# Editing an antibody Fv against an Ochrophyta CHCH domain-containing protein

Target sequence: MPKACSEAALSLLTCMEESKCFKEDKHSVYDCLKKQNDDPIAAEECKAQRTAYYLCKHSQLNMRTRIRGTRAY

Starting Fv: VH: QVQLQESGAGLVKPSETLSLTCGVAGGSIEGYTWSWIRQPPGKGLEWIGEIDLFLFTDYNPSLKSRVTISVDTSKSQFSLKLSSVTAADTAVYYCARVGVSNGDFYGFAYWGQGTLVTVSS VL: DIQMTQSPSILSASVGDRVTITCRASQSIGDSLAWYQQKPGKAPTLVIYDASTLQSGVPSRFSGTESGTEFTLTISSLQPDDFATYYCQQYDSDLATFGQGTKLEIK

Backbone model:
């Protein structure tokens, strides 16, 4: 797990813990994520956070450097 | 405290699939990143891959075509499958959890005891 | 792909010595570096994470520093329990990588 993706990971976890699937239907975050893989409507919930985490983890553009602001442009 | 224990066959024939399970006790399997690391006898540590708390997998590029890591929350276990093994896959295999401090993710704070898998005819 | 190069491969020292082990990353990794201690026949144990933070229960004679892409593990006064193999490991990318290891032996 990239350390620089910890903020995106926490954002996604927080979003999932506030979801209907977790809070109202009382499913675990894991079960809610599995449901999103199978259901396009469920997949809309927390989509921005999932996309941000995925891009951070698998960035081909060195998103970590841009996020940290450590490079002169 | 969380305890990790590897299990599986200690002897695997060449070209077959190495299959290991890590049992997780004393803590939740959900909300963490779970990894497999191996060590050939007398050699260094090699990261095999991981499955994260959001079900994404990442694999060592040198092994990626042969590796599958999965989680079974109902059994509190995660697994490694390594296909098409050769003598080069003989190693001690460890399962590990990525540590968490203040919501940050850092190195491997918890390790299993390790299990030797020998690939031999 | 981030490569971690450790030096030396073998370090001989006496009880009471100050010892230093170095790990160099092939690119910037920030402070995303851990140090592990491994004794024969046992799993590695985490010593330092985030380049300089001691893991709970680790003696204060262990310390870590960083300068650019160079990382150092220091033991200020070597004890008999410290003879082991040490590994660095980066977690800046989605592909974790380990250094080759440094075996710390009794002189």

The site on this CHCH domain-containing protein spans an N-terminal stretch (Met1 to Ala4), a hydrophobic helical patch (Ala9, Leu12, Leu13, Leu33 and Tyr53), and its neighbours Tyr30, Lys57 and His58. The starting design rests its second heavy-chain loop on the helices, while its light chain meets Lys3.

Binder residues are marked HC (heavy chain) or LC (light chain), and unmarked residues belong to the target. Numbering runs sequentially along each chain. All structures and outcomes here are a model's predictions, plausible but unverified by experiment.

## Step 1

Is HC T33M and F54I with LC Y91L an upgrade? No, a predicted downgrade.

HC Phe54 ordinarily covers the hydrophobic patch, LC Tyr91 lies against Lys3, and HC Thr33 grazes Met1. The variant cannot be placed reliably, perhaps because branched side chains replace the two broad rings poorly. The starting Fv remains the working design.

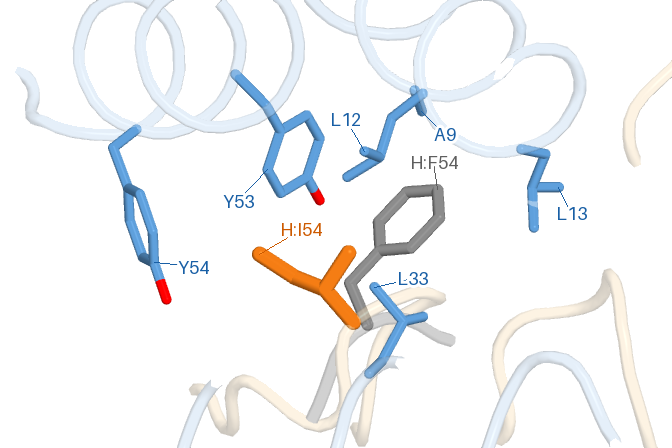
HC F54I near Ala9, Leu12, Leu13, Leu33 and Tyr53, with the old side chain gray, the new one orange and target residues blue. Only one of the repeated predictions is pictured each time, with dashes for its possible hydrogen bonds; the text goes by what most predictions agree on, which may be fewer bonds.

## Step 2

Would HC F105P with LC D94S be a gain or a loss for binding? A predicted gain, and both edits enter the working design.

LC Ser94 still touches Pro2 and Lys57 and adds a hydrogen bond to the Lys57 backbone. HC Pro105 gives up the ring's contacts with Met1, Ser6 and Ala9, but HC Val100 now meets Met1 and HC Tyr106 meets Lys3. Either the new bond or the resettled loop could be responsible.

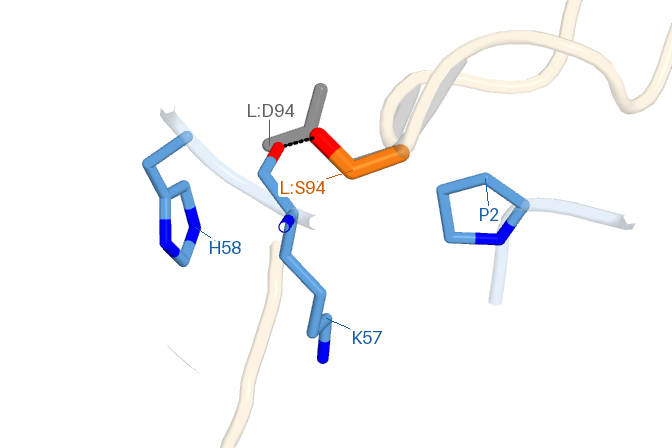
LC D94S beside Pro2, Lys57 and His58.

## Step 3

Does the variant with HC D52S and F54W plus LC D31L and D92R outperform the working design? No, it is predicted to underperform badly.

No dependable pose emerges. The edits remove two acids that form salt bridges, HC Asp52 to Lys57 and LC Asp31 to Lys3. That may matter more than enlarging HC Phe54 or replacing LC Asp92, which only brushes Pro2.

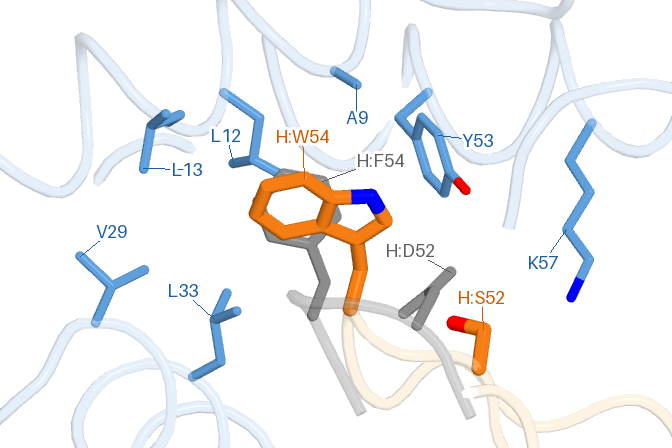
HC F54W and D52S near Leu12, Leu13, Leu33, Tyr53 and Lys57.

## Step 4

Is HC W34R with Y106D an upgrade? No, a large predicted downgrade.

HC Asp106 scarcely reaches Lys3, where the tyrosine packed, and HC Glu30 loses its hydrogen bond to Ser28. HC Trp34 hardly touches the target, so arginine there may instead disturb the antibody's own packing.

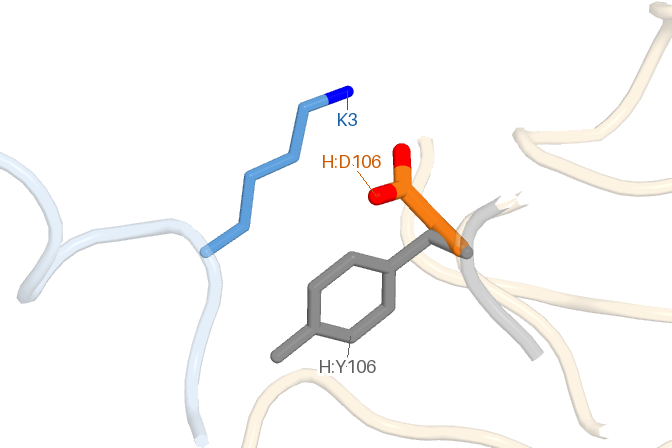
HC Y106D beside Lys3, with the old binder laid onto the new pose.

## Step 5

Would HC D52M and L53G with LC D92L be a gain or a loss for binding? A heavy predicted loss.

The model finds no convincing placement. Methionine cannot reproduce HC Asp52's hydrogen bond to Tyr53 or salt bridge to Lys57. The other two positions make only glancing contacts, though glycine may loosen the loop that presents HC Phe54.

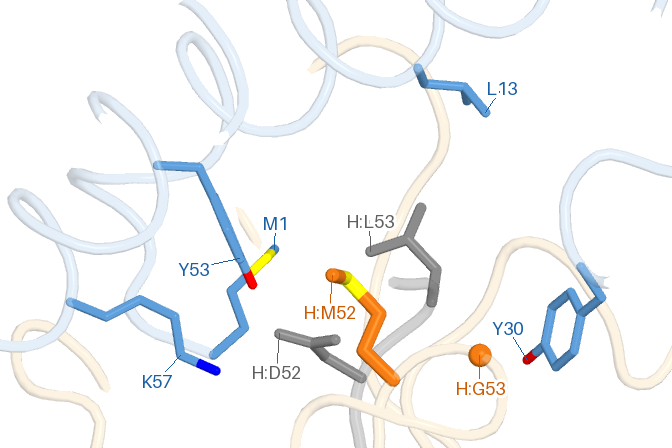
HC D52M and L53G near Met1, Tyr30, Tyr53 and Lys57, with the variant laid onto the earlier pose.

## Step 6

Does the variant with HC L53M and F54W plus LC S94F outperform the working design? No, it underperforms in the model.

HC Trp54 covers the same five residues as phenylalanine, and HC Met53 stays peripheral. LC Phe94 leans on Lys57 and His58 but lacks serine's hydrogen bond. The packing gained in step 2 also disappears, apparently outweighing new contacts such as a salt bridge from HC Glu50 to Lys57.

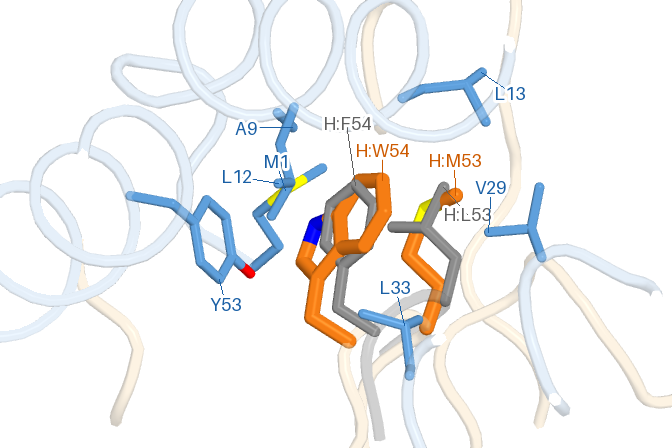
HC F54W and L53M among Ala9, Leu12, Leu13, Leu33 and Tyr53.

## Step 7

Is HC L55S with LC G30D and S94D an upgrade? No, a computed downgrade.

HC Leu55 spans Tyr30, Leu33 and Lys34, whereas the small, polar serine reaches only Tyr30. LC Asp94 keeps Pro2 but lets go of Lys57. LC Asp30 gains a salt bridge to Arg68, which seems insufficient compensation.

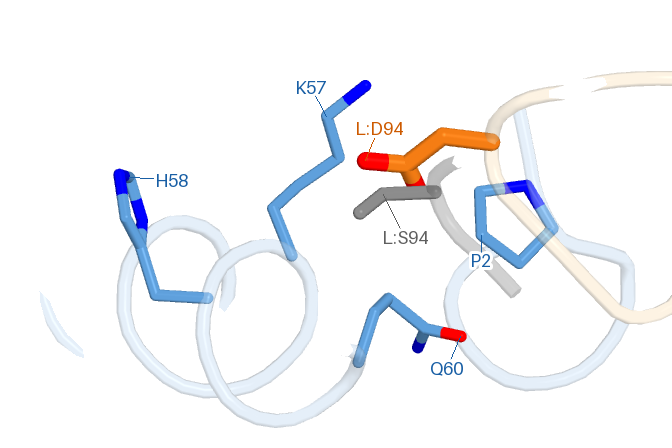
LC S94D near Pro2, Lys57, His58 and Gln60.

## Step 8

Would HC D52K with LC S28Q, G30D and S94F be a gain or a loss for binding? A large modelled loss.

The pose is too uncertain to read. HC D52K puts a positive charge where an acid paired with Lys57, making repulsion a plausible cause. LC S94F also removes a hydrogen-bonding hydroxyl, while the other two positions have no stable contacts to lose.

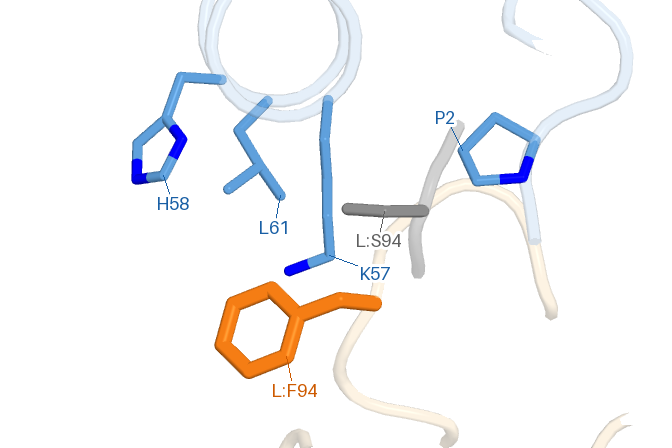
LC S94F near Pro2, Lys57, His58 and Leu61.

## Step 9

Does the variant with HC E30Y and LC D92F outperform the working design? No, it is expected to underperform.

HC Glu30 hydrogen-bonds to Ser28 and rests against the target's Tyr30, and its replacement trades both for contact with Val29. LC Phe92 only skims Pro2, as aspartate did, so its ring appears to find little to cover.

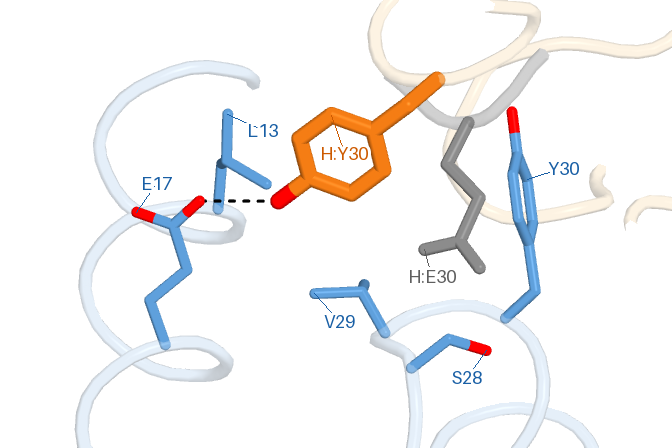
HC E30Y near the target's Ser28, Val29 and Tyr30.

## Step 10

Is HC F56L and D104K with LC D92E an upgrade? Yes, a predicted upgrade, and all three edits are carried forward.

The pose shifts. LC Glu92 now packs against Ala4, and their backbones share a hydrogen bond. HC Leu56 keeps Tyr53 and Tyr54 while releasing Arg50, and HC Lys104 merely grazes Lys3 and Ser6. HC Glu50 gains a salt bridge to Lys57, and HC Pro105 takes over from HC Val100 at Met1. The benefit may come from this overall reseating.

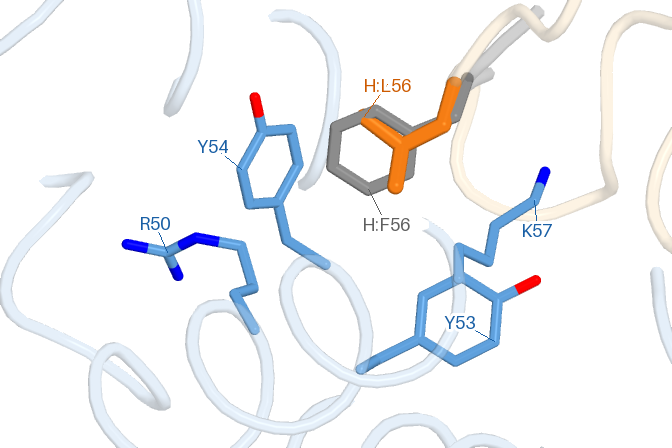
HC F56L beside Arg50, Tyr53, Tyr54 and Lys57.

## Step 11

Would HC V98E with LC A96Y be a gain or a loss for binding? Neither one, by prediction, so the working design stands.

Both positions go from no stable contact to packing against Met1 and hydrogen-bonding to its backbone. However, HC Leu56 leaves Tyr54 and LC Ser94 loses its bond to Lys57, so the changes may cancel.

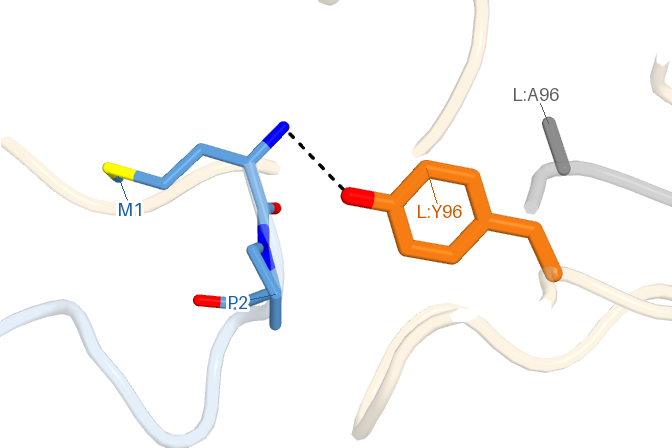
LC A96Y beside Met1 and Pro2.

## Step 12

Does the variant with HC L55I and L56H plus LC S32G and Y91Q outperform the working design? No, it is predicted to underperform.

HC Ile55 preserves leucine's contacts, while HC His56 exchanges Tyr53 packing for a hydrogen bond to Lys57. Both light-chain edits strip packing from Lys3, although LC Gln91 retains the backbone bond. Lysine's long hydrocarbon stem probably benefits from that cover.

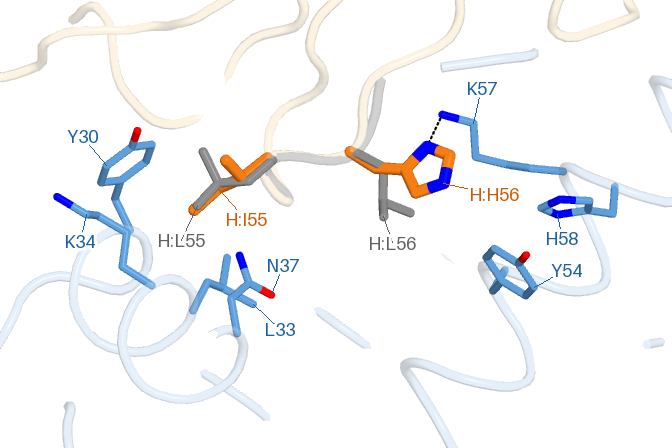
HC L55I and L56H near Tyr30, Leu33, Lys34, Tyr54 and Lys57.

## Step 13

Is HC E30V with LC S94K an upgrade? No, a modelled downgrade.

HC Val30 keeps Tyr30 and ends a close like-charge approach to the target's Asp31, but cannot bond to Ser28. LC Lys94 retains the bond to the Lys57 backbone and adds packing. The contacts do not clearly explain the result, though a positive charge beside Lys57 may be costly.

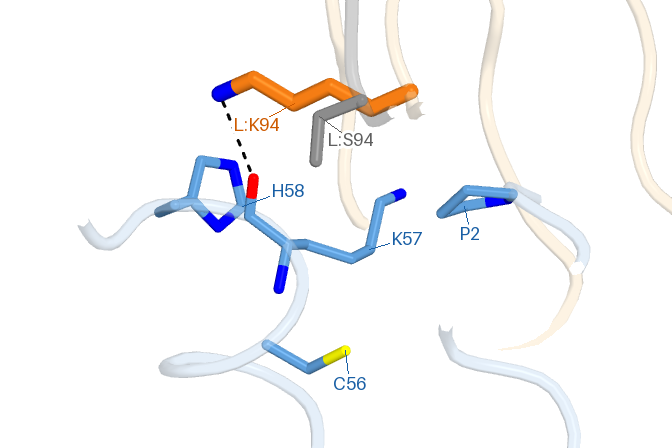
LC S94K near Pro2, Cys56, Lys57 and His58.

## Step 14

Would HC E30K, D52P, L53I and F54W be a gain or a loss for binding? A severe predicted loss.

There is no trustworthy pose. Proline removes HC Asp52's links to Tyr53 and Lys57 and may reshape the loop. Since HC F54W still docks in step 6, the missing acid is the stronger suspect, though it is not tested alone.

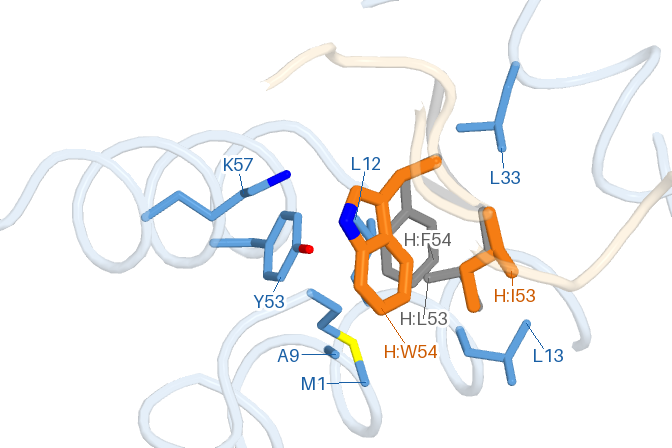
HC F54W and L53I near Leu12, Leu13, Leu33 and Tyr53, with the variant laid onto the earlier pose.

## Step 15

Does the LC S32Y, Y91W, E92R and S93G variant outperform the working design? No, it falls far behind in the model.

The pose moves. LC Tyr32 still meets Lys3 and LC Gly93 stays marginal, but LC Trp91 and LC Arg92 lose the backbone bonds to Lys3 and Ala4. Added bulk and reversed charge may misalign the loop, which would let side-chain edits break main-chain bonds.

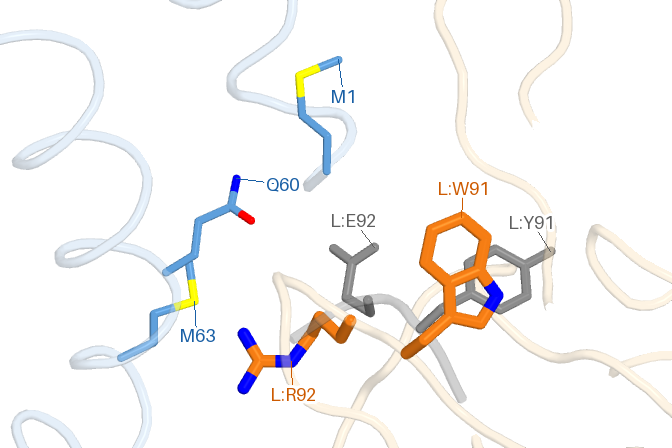
LC E92R and Y91W near Met1, Gln60 and Met63, with the old binder laid onto the new pose.

## Step 16

Is HC V98E and S101R with LC S32A and S94M an upgrade? Yes, a computed upgrade, and all four edits join the working design.

HC Glu98 packs against Met1 and bonds to its backbone. LC Met94 swaps serine's hydrogen bond for packing along Lys57, LC Ala32 maintains contact with Lys3, and LC Glu92 gains a backbone bond to Lys3. HC Arg101 finds no lasting partner, and HC Glu30 loses its bond to Ser28. HC V98E also appears in the neutral step 11, so its companions probably matter.

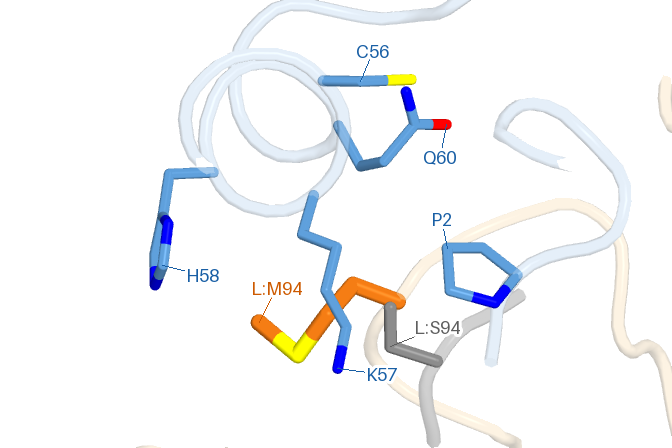
LC S94M near Pro2, Lys57, His58 and Gln60.

## Step 17

Would HC L55G, E98I and P105F with LC E92D be a gain or a loss for binding? A large predicted loss.

The pose shifts, and all four positions are left with glancing contacts. HC Gly55 has no side chain for Tyr30, Leu33 and Lys34, while HC Ile98 and HC Phe105 scarcely reach Met1. LC Asp92 keeps its charge but loses the backbone bonds to Lys3 and Ala4, suggesting that charge alone does not secure them.

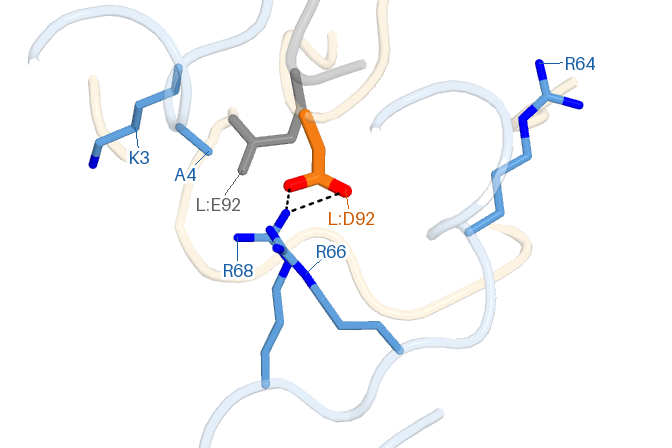
LC E92D near Lys3, Ala4, Arg64, Arg66 and Arg68.

## What this target wants

The best design comes from step 16 and is predicted to be far better than the start. It carries HC F56L, V98E, S101R, D104K and F105P, with LC S32A, D92E and D94M.

Final Fv: VH: QVQLQESGAGLVKPSETLSLTCGVAGGSIEGYTWSWIRQPPGKGLEWIGEIDLFLLTDYNPSLKSRVTISVDTSKSQFSLKLSSVTAADTAVYYCAREGVRNGKPYGFAYWGQGTLVTVSS VL: DIQMTQSPSILSASVGDRVTITCRASQSIGDALAWYQQKPGKAPTLVIYDASTLQSGVPSRFSGTESGTEFTLTISSLQPDDFATYYCQQYESMLATFGQGTKLEIK

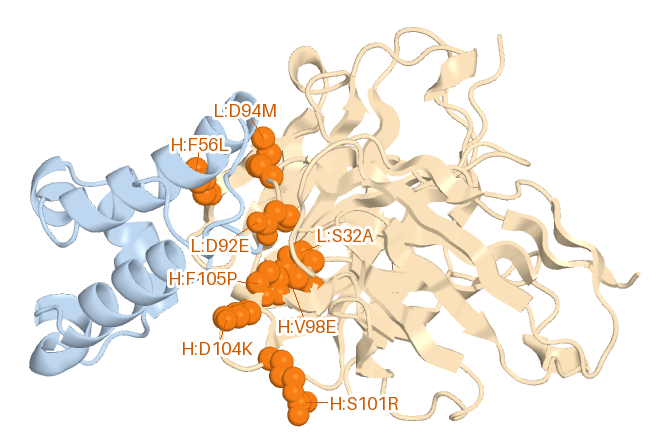
The final complex, with the target pale blue, the binder pale orange and side chains that differ from the start as orange spheres.

Because every step combines edits, preferences at single positions are inferences. On the helices, the predictions favor hydrophobic side chains: HC Phe54 on the central patch, HC Leu55 across Tyr30, Leu33 and Lys34, and HC Leu56 against Tyr53 and Tyr54. Around Lys57 they favor the acids HC Glu50, HC Asp52 and HC Asp58, with an uncharged serine or methionine at LC 94.

At the N-terminus, they favor HC Glu98 and HC Pro105 against Met1, with LC Tyr91 and LC Glu92 pairing backbone to backbone with Lys3 and Ala4. Lys3 takes salt bridges from LC Asp31 and LC Asp50, and packing from LC Ala32 and LC Tyr91.

The predictions disfavor replacing HC Asp52, shrinking HC Leu55, exchanging HC Phe54 or LC Tyr91, and placing positive charge beside Lys57. Extra contacts do not by themselves make a better design, so each should be weighed against those it displaces.